# Mutating a minibinder against a phage virion morphogenesis protein

Target, a phage virion morphogenesis protein from Nocardioides ginsengisoli: MGMRISGVKTSADRLRAVAARASDPSPVINQLPRVFAEHVSKTFATNGASVAKPWHALTPQYRALKAKSGSPHTLVLTGRLKQSFAPGAPYNIDRRSKNRLVWGTKAPHARLHQIGSAGGQLPARPMLVVTPELRREVRRKVRAYIVEGRR

Starting binder: QTLRPLFGPDPGYSKKHKKEVEKMIKELEELKKKTDDPEVKAYLKGLKELKKEYEKNPNMPNEFVFVNDQ

Predicted complex (target, then binder):
């Protein structure tokens, strides 16, 4: 029978738990696809404004023309690209290891959207932009897991 | 910890990806008959250029990703 030193054991146990989680970041890796998907969804929803890279602005005339002309297939190509970031989508890239996530798309027209066309007729509309806000959100998830054990 | 975009080759980029580009081209050719939307024309031209680039260099980057290392 020994004296219980609760405060000391609790502190040591807490430090061991933090160290163990720091050595196995796989729960964070498993959370990040949703974080990235939400970030990209906002980029599409705001046409790049949410990442301070506004996509080629549509003029009021062009927007009115698209509404009248019924050009849903152009919107469908953008929609197919957006959908390729969804879990299980045919072109979705979601490669996880213990300490690395590779996440994005290999949709055939992704290059045209991200970089623009070689001839310049289609401007860049970057979908994948790392912002300070995204970096902060990733750090917040990491900290919540490692320090607090939140999954 | 790092977070970065990466545009790299898909090892083994294949005839399948080229066929998907060709399929999109066919869809846009049909759409072009029904609309004068300049974006349809721009996408169509861009896809045709992209197809030629893949034919010329099969290792051209076709993956667009975030990479996070913990």

All structures and binding changes were computed rather than measured, with each variant judged by how a structure prediction model rated its interface.

## Round 1

E49Y and L50M together left predicted binding unchanged. In the binder's second helix, Glu49 had hydrogen-bonded to the backbone of target Ala118 and Gly119, whereas tyrosine found no lasting partner. Methionine kept leucine's contact with target Arg111 and added Leu112, perhaps compensating. The starting design remained the current lead.

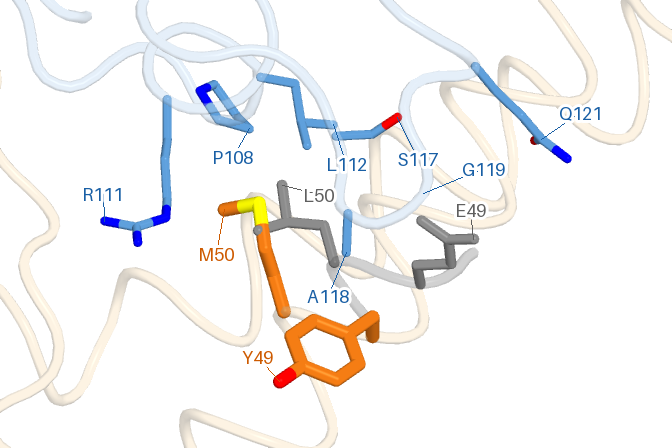
E49Y and L50M near target Arg111, Leu112, Ala118 and Gly119, with old side chains gray, new ones orange and target residues blue. Throughout, dashed lines are the polar contacts of just the one model drawn; the text goes by what most predictions agree on, which may be fewer bonds.

## Round 2

V65P with D69N was predicted to diminish binding. In the binder's second strand, Val65 had rested against target Ile93 and Val102 through Gly104, while Asp69 paired with target Arg100. The binder repositioned and those contacts vanished. Proline fits poorly in strands, which may explain the shift.

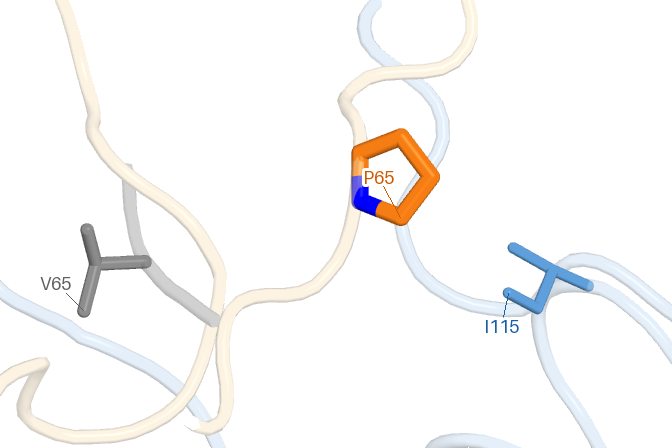
V65P beside target Ile115, with the old binder overlaid on the new pose.

## Round 3

D10S, D37S and E49A tied with the current lead. Binder loop residue Asp37 gave up target Tyr62, Lys66 and Ser71, and none of the new side chains held a contact. The lost polar interactions were apparently dispensable.

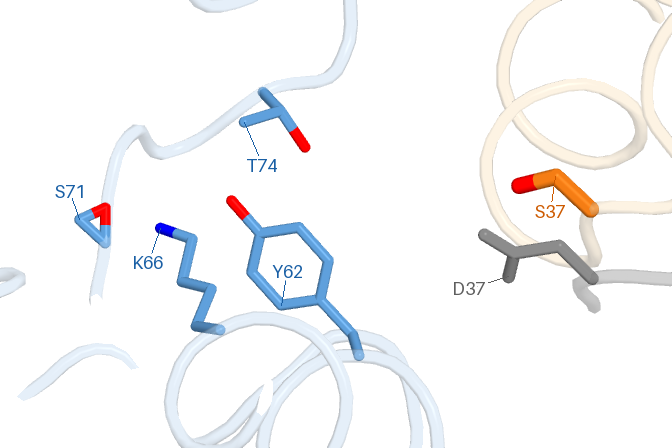
D37S near target Tyr62, Lys66 and Ser71.

## Round 4

K45R and V65G brought a predicted gain and were carried forward. Binder Arg45 met target Gln121 as lysine had, while Gly65 surrendered most of valine's packing. Nearby, binder Leu6 reached target Val102, binder Phe66 reached target Val40, and the backbone of binder Pro61 bonded to target Arg111. Glycine may have let the strands settle closer, though neither mutation was tested alone.

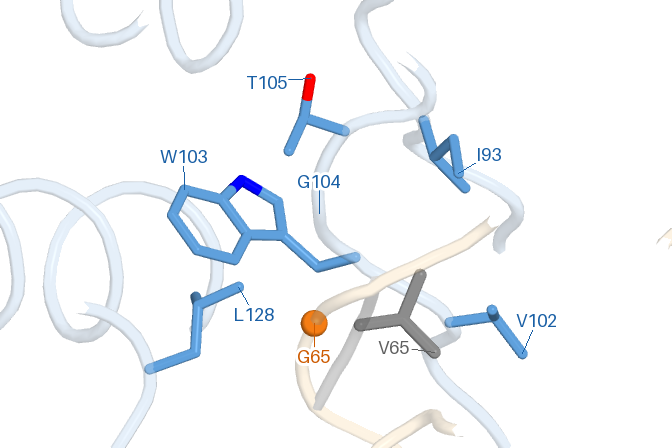
V65G with target Ile93, Val102, Trp103 and Gly104.

## Round 5

With E20K and F66E, the modelled interface deteriorated sharply. Binder Lys20 stayed against target Tyr91 but lost glutamate's hydrogen bond. Binder Phe66 had filled a largely hydrophobic target pocket including Phe36, Trp103, Leu128, Val130 and Leu134. Glutamate made no lasting contact and the binder moved, probably because burying a charge there is costly.

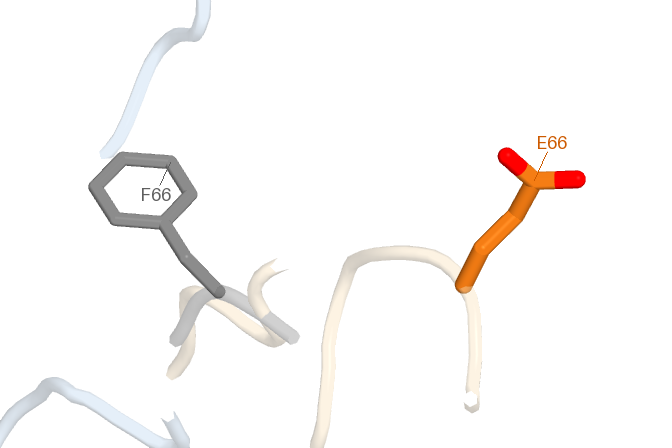
F66E, with the old binder superimposed on the new pose.

## Round 6

D36M plus G46V was inferior by the score. Binder loop position 36 engaged nothing either way. In the second helix, binder Val46 pressed against target Leu112, which glycine had only grazed, and hydrogen bonds to target Gly119 and Arg111 disappeared. The added bulk may have wedged the helix outward.

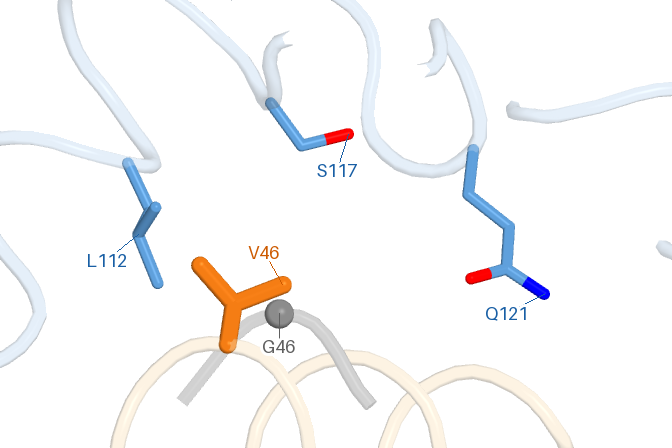
G46V among target Leu112, Ser117 and Gln121.

## Round 7

P5D and L6F made no appreciable difference to predicted binding, so neither was kept. In the binder's first strand, Asp5 only brushed target Val130, where proline had packed, and Phe6 covered target Val102 much as leucine had.

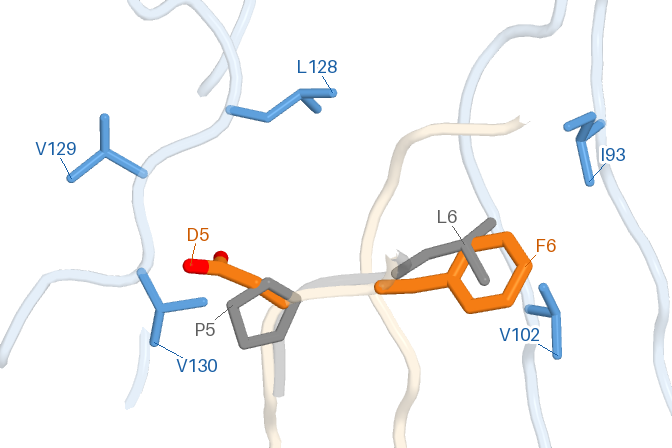
P5D and L6F near target Val102 and Val130.

## Round 8

L6Y with P38R was predicted to boost binding, and this variant became the current lead. Binder Tyr6 retained the contact with target Val102. Binder Arg38 merely skimmed target Leu65, whereas proline had lain against both it and Tyr62. Binder Gln70 regained target Ile29, but the contacts did not clearly explain the improvement.

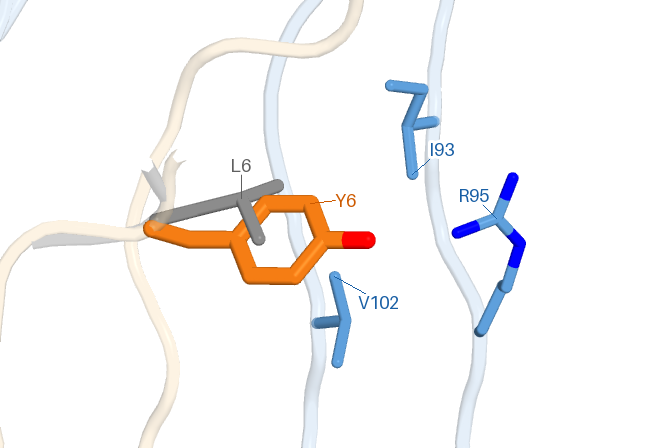
L6Y with target Ile93, Arg95 and Val102.

## Round 9

Under D37A and N62T, the modelled interface held level, and the current lead stood. Binder Ala37 could not keep aspartate's hydrogen bonds to target Ser69 and Ser71, again suggesting that this loop position contributed little. Binder position 62 stayed at the fringe of target Thr105 and Lys106.

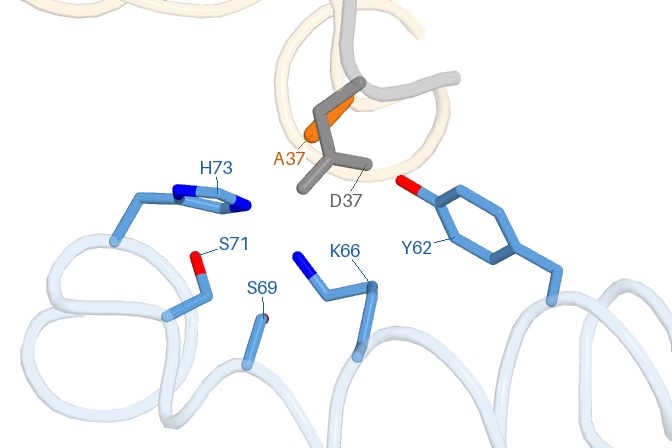
D37A near target Lys66, Ser69 and Ser71.

## Round 10

D37A, R38P and M60E were neutral by the score and were not retained. Binder Ala37 and Pro38 settled around target Thr59, Gln61 and Tyr62. Binder Glu60 formed a salt bridge with target Arg111, where methionine had packed, while binder Glu39 lost its bridge to target Lys66. These exchanges may have cancelled out.

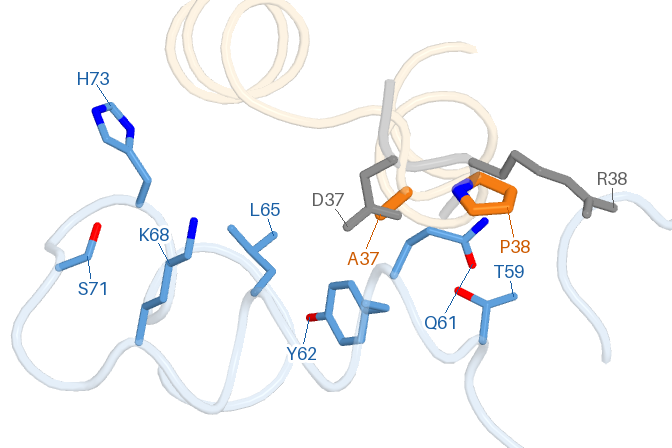
D37A and R38P beside target Thr59, Gln61 and Tyr62.

## Round 11

R4M and E63D produced a predicted loss. Binder Met4 removed a positive charge near target Arg100, and binder Asp63 preserved glutamate's packing with target Ile93 and salt bridge to Arg95. Binder Met24 slipped off target Leu77, but the mutated sites themselves offered no clear explanation.

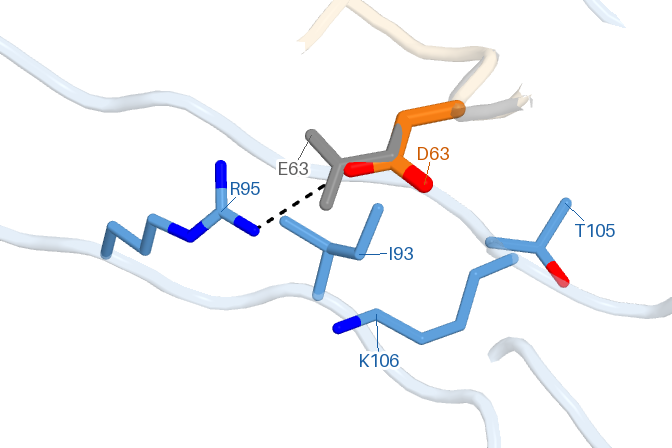
E63D with target Ile93 and Arg95.

## Round 12

R4V, H17T and E27R were predicted to diminish binding. In the binder's first helix, Thr17 lost histidine's contact with target Pro108, and Arg27 turned a salt bridge with target Arg80 into a meeting of like charges. That repulsion plausibly hurt, although this round, like the previous one, also removed binder Arg4.

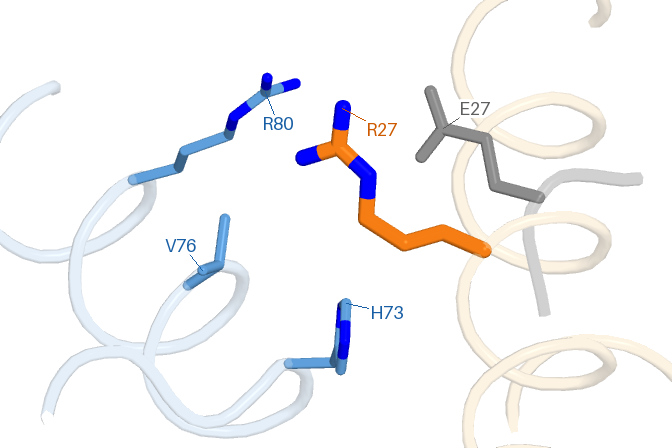
E27R near target His73, Val76 and Arg80.

## Round 13

D10N, Y13E and R45K proved superior by the score and entered the current lead. Binder positions 10 and 13, previously unengaged, now edged toward target Arg95 and Lys106, respectively, and the restored lysine kept target Gln121. Binder His17 gained a hydrogen bond to the target's Lys106 backbone, while binder Phe7 and Phe64 recovered target Gln114 and Ala110. The benefit may have been indirect and could not be assigned to one mutation.

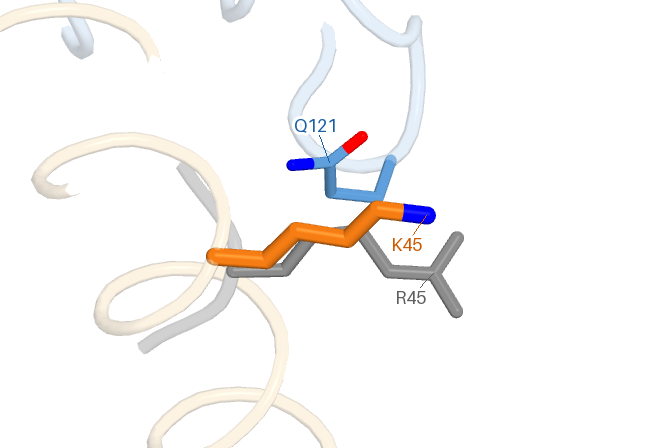
R45K beside target Gln121.

## Round 14

After Y43T and G46S, the modelled interface deteriorated. Binder Tyr43 had nestled among target Leu77, His109 and Leu122 and hydrogen-bonded to Arg125. Threonine seemed too short to fill that space. Binder Ser46 added contacts with target Leu112, Gln121 and Leu122, yet a hydrogen bond to target Ala118 was lost.

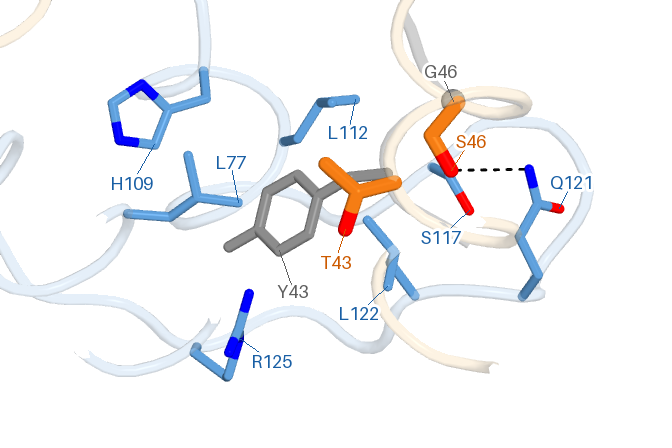
Y43T and G46S among target Leu77, Leu112, Leu122 and Arg125.

## Round 15

M24E with R38Y gave a predicted loss. Binder Glu24 gained a salt bridge to target Arg80 but abandoned methionine's contacts with Leu77 and His109. Binder Tyr38 engaged target Tyr62, Leu65 and the Gln121 backbone. The lost packing, along with hydrogen bonds lost elsewhere, may have outweighed these additions.

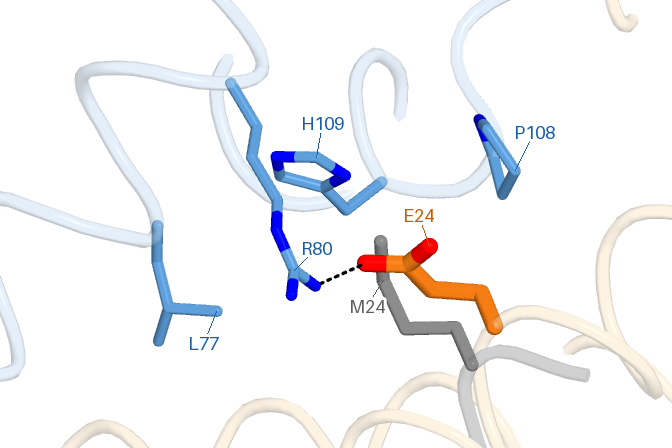
M24E with target Leu77, Arg80, Pro108 and His109.

## Round 16

Y6D and F66G were far inferior by the score. Binder Asp6 lost tyrosine's hydrogen bond to target Arg95 and its contact with Val102. Binder Gly66 kept the backbone pairing with target Trp103 but had no side chain for the pocket, suggesting that strand pairing alone was insufficient.

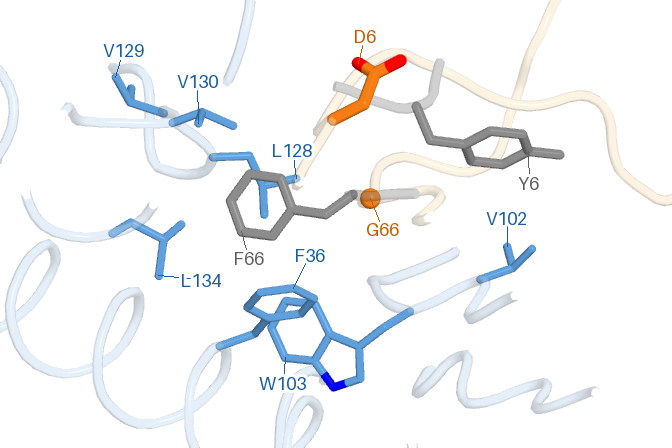
F66G and Y6D near target Phe36, Val102, Trp103 and Val130.

## Round 17

A42E, G46A and Q70V were predicted to diminish binding. The binder's terminal Val70 added hydrophobic contacts with target Ile29 and Val142. However, binder Glu42 lost alanine's close fit against target Gln121 and Leu122, and binder Ala46 put a methyl group against target Leu112 and Leu122. Crowding along this helix face was a plausible cause.

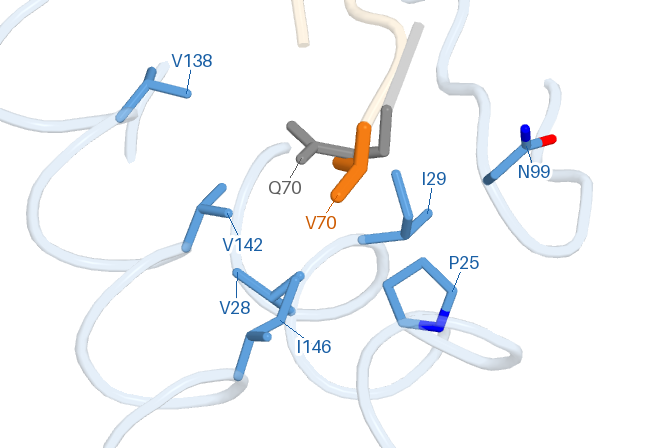
Q70V among target Pro25, Ile29, Asn99 and Val142.

## Round 18

Q1F, L31Q and V67E resulted in a predicted loss. Binder Phe1 reached target Ile29, Leu32, Val138 and Val142, and binder Gln31 stayed on target His73. Binder Glu67 traded valine's packing against target Arg100 and Val102 for a salt bridge to Arg100. Making two nonpolar positions polar may have cost more than the new ring supplied.

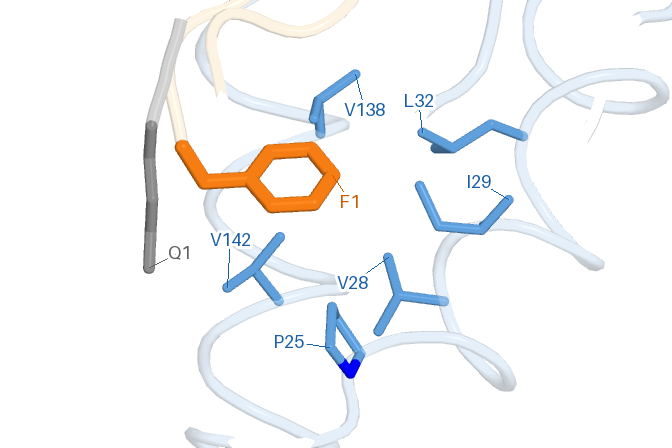
Q1F with target Ile29, Leu32, Val138 and Val142.

## Round 19

With Y43F and F66Q, the modelled interface deteriorated severely. Binder Phe43 still lay against target Leu77 and Leu122 but lost the hydrogen bond to Arg125. Binder Gln66 retained backbone pairing and touched target Leu128 and Val130, while losing the rest of the pocket. That was the likelier cause, given the other replacements at this position.

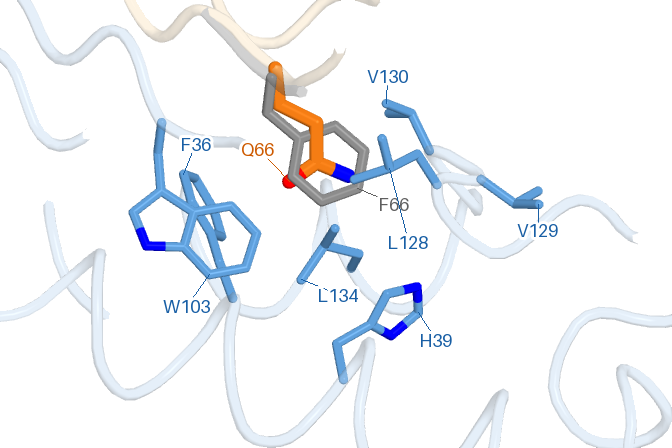
F66Q among target Phe36, Trp103, Leu128 and Val130.

## The final design and what the predictions favor

The best design came from round 13: QTLRPYFGPNPGESKKHKKEVEKMIKELEELKKKTDDREVKAYLKGLKELKKEYEKNPNMPNEFGFVNDQ

It carried L6Y, D10N, Y13E, P38R and V65G, with position 45 back to lysine. It was far superior to the start by the score, and its interface was confidently predicted.

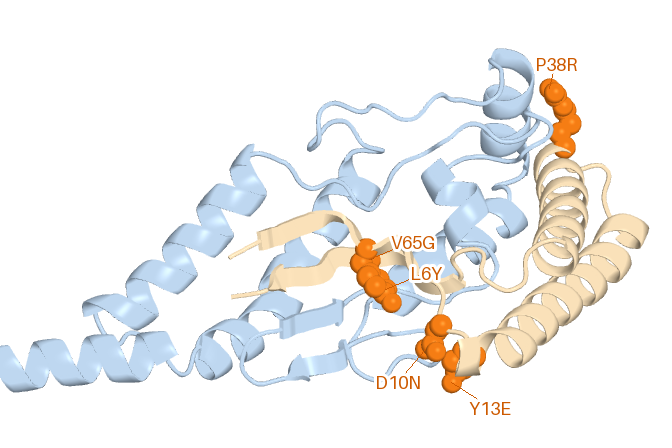
The final complex, with the target pale blue, the binder pale orange and side chains that differ from the start as orange spheres.

Above all, the predictions favored a binder strand that paired with the backbone of target Asn99, Leu101, Trp103 and Thr105 and placed a large hydrophobic ring, binder Phe66, in the adjoining pocket. Glutamate, glycine and glutamine there all accompanied large predicted losses, though always alongside another mutation. The best binder had glycine at 65, valine at 67 and tyrosine at 6.

On the binder's helices, the predictions favored methionine at 24 and tyrosine at 43 against target Leu77 and His109, an acid at 27 opposite target Arg80, and minimal side chains at 42 and 46. Polar contacts from binder positions 37 and 49 appeared optional.

With the caution that mutations came in groups, the predictions argued against proline at binder position 65, anything larger than glycine at 46, replacing binder Arg4, and exchanging the nonpolar packing at 24 or 67 for salt bridges.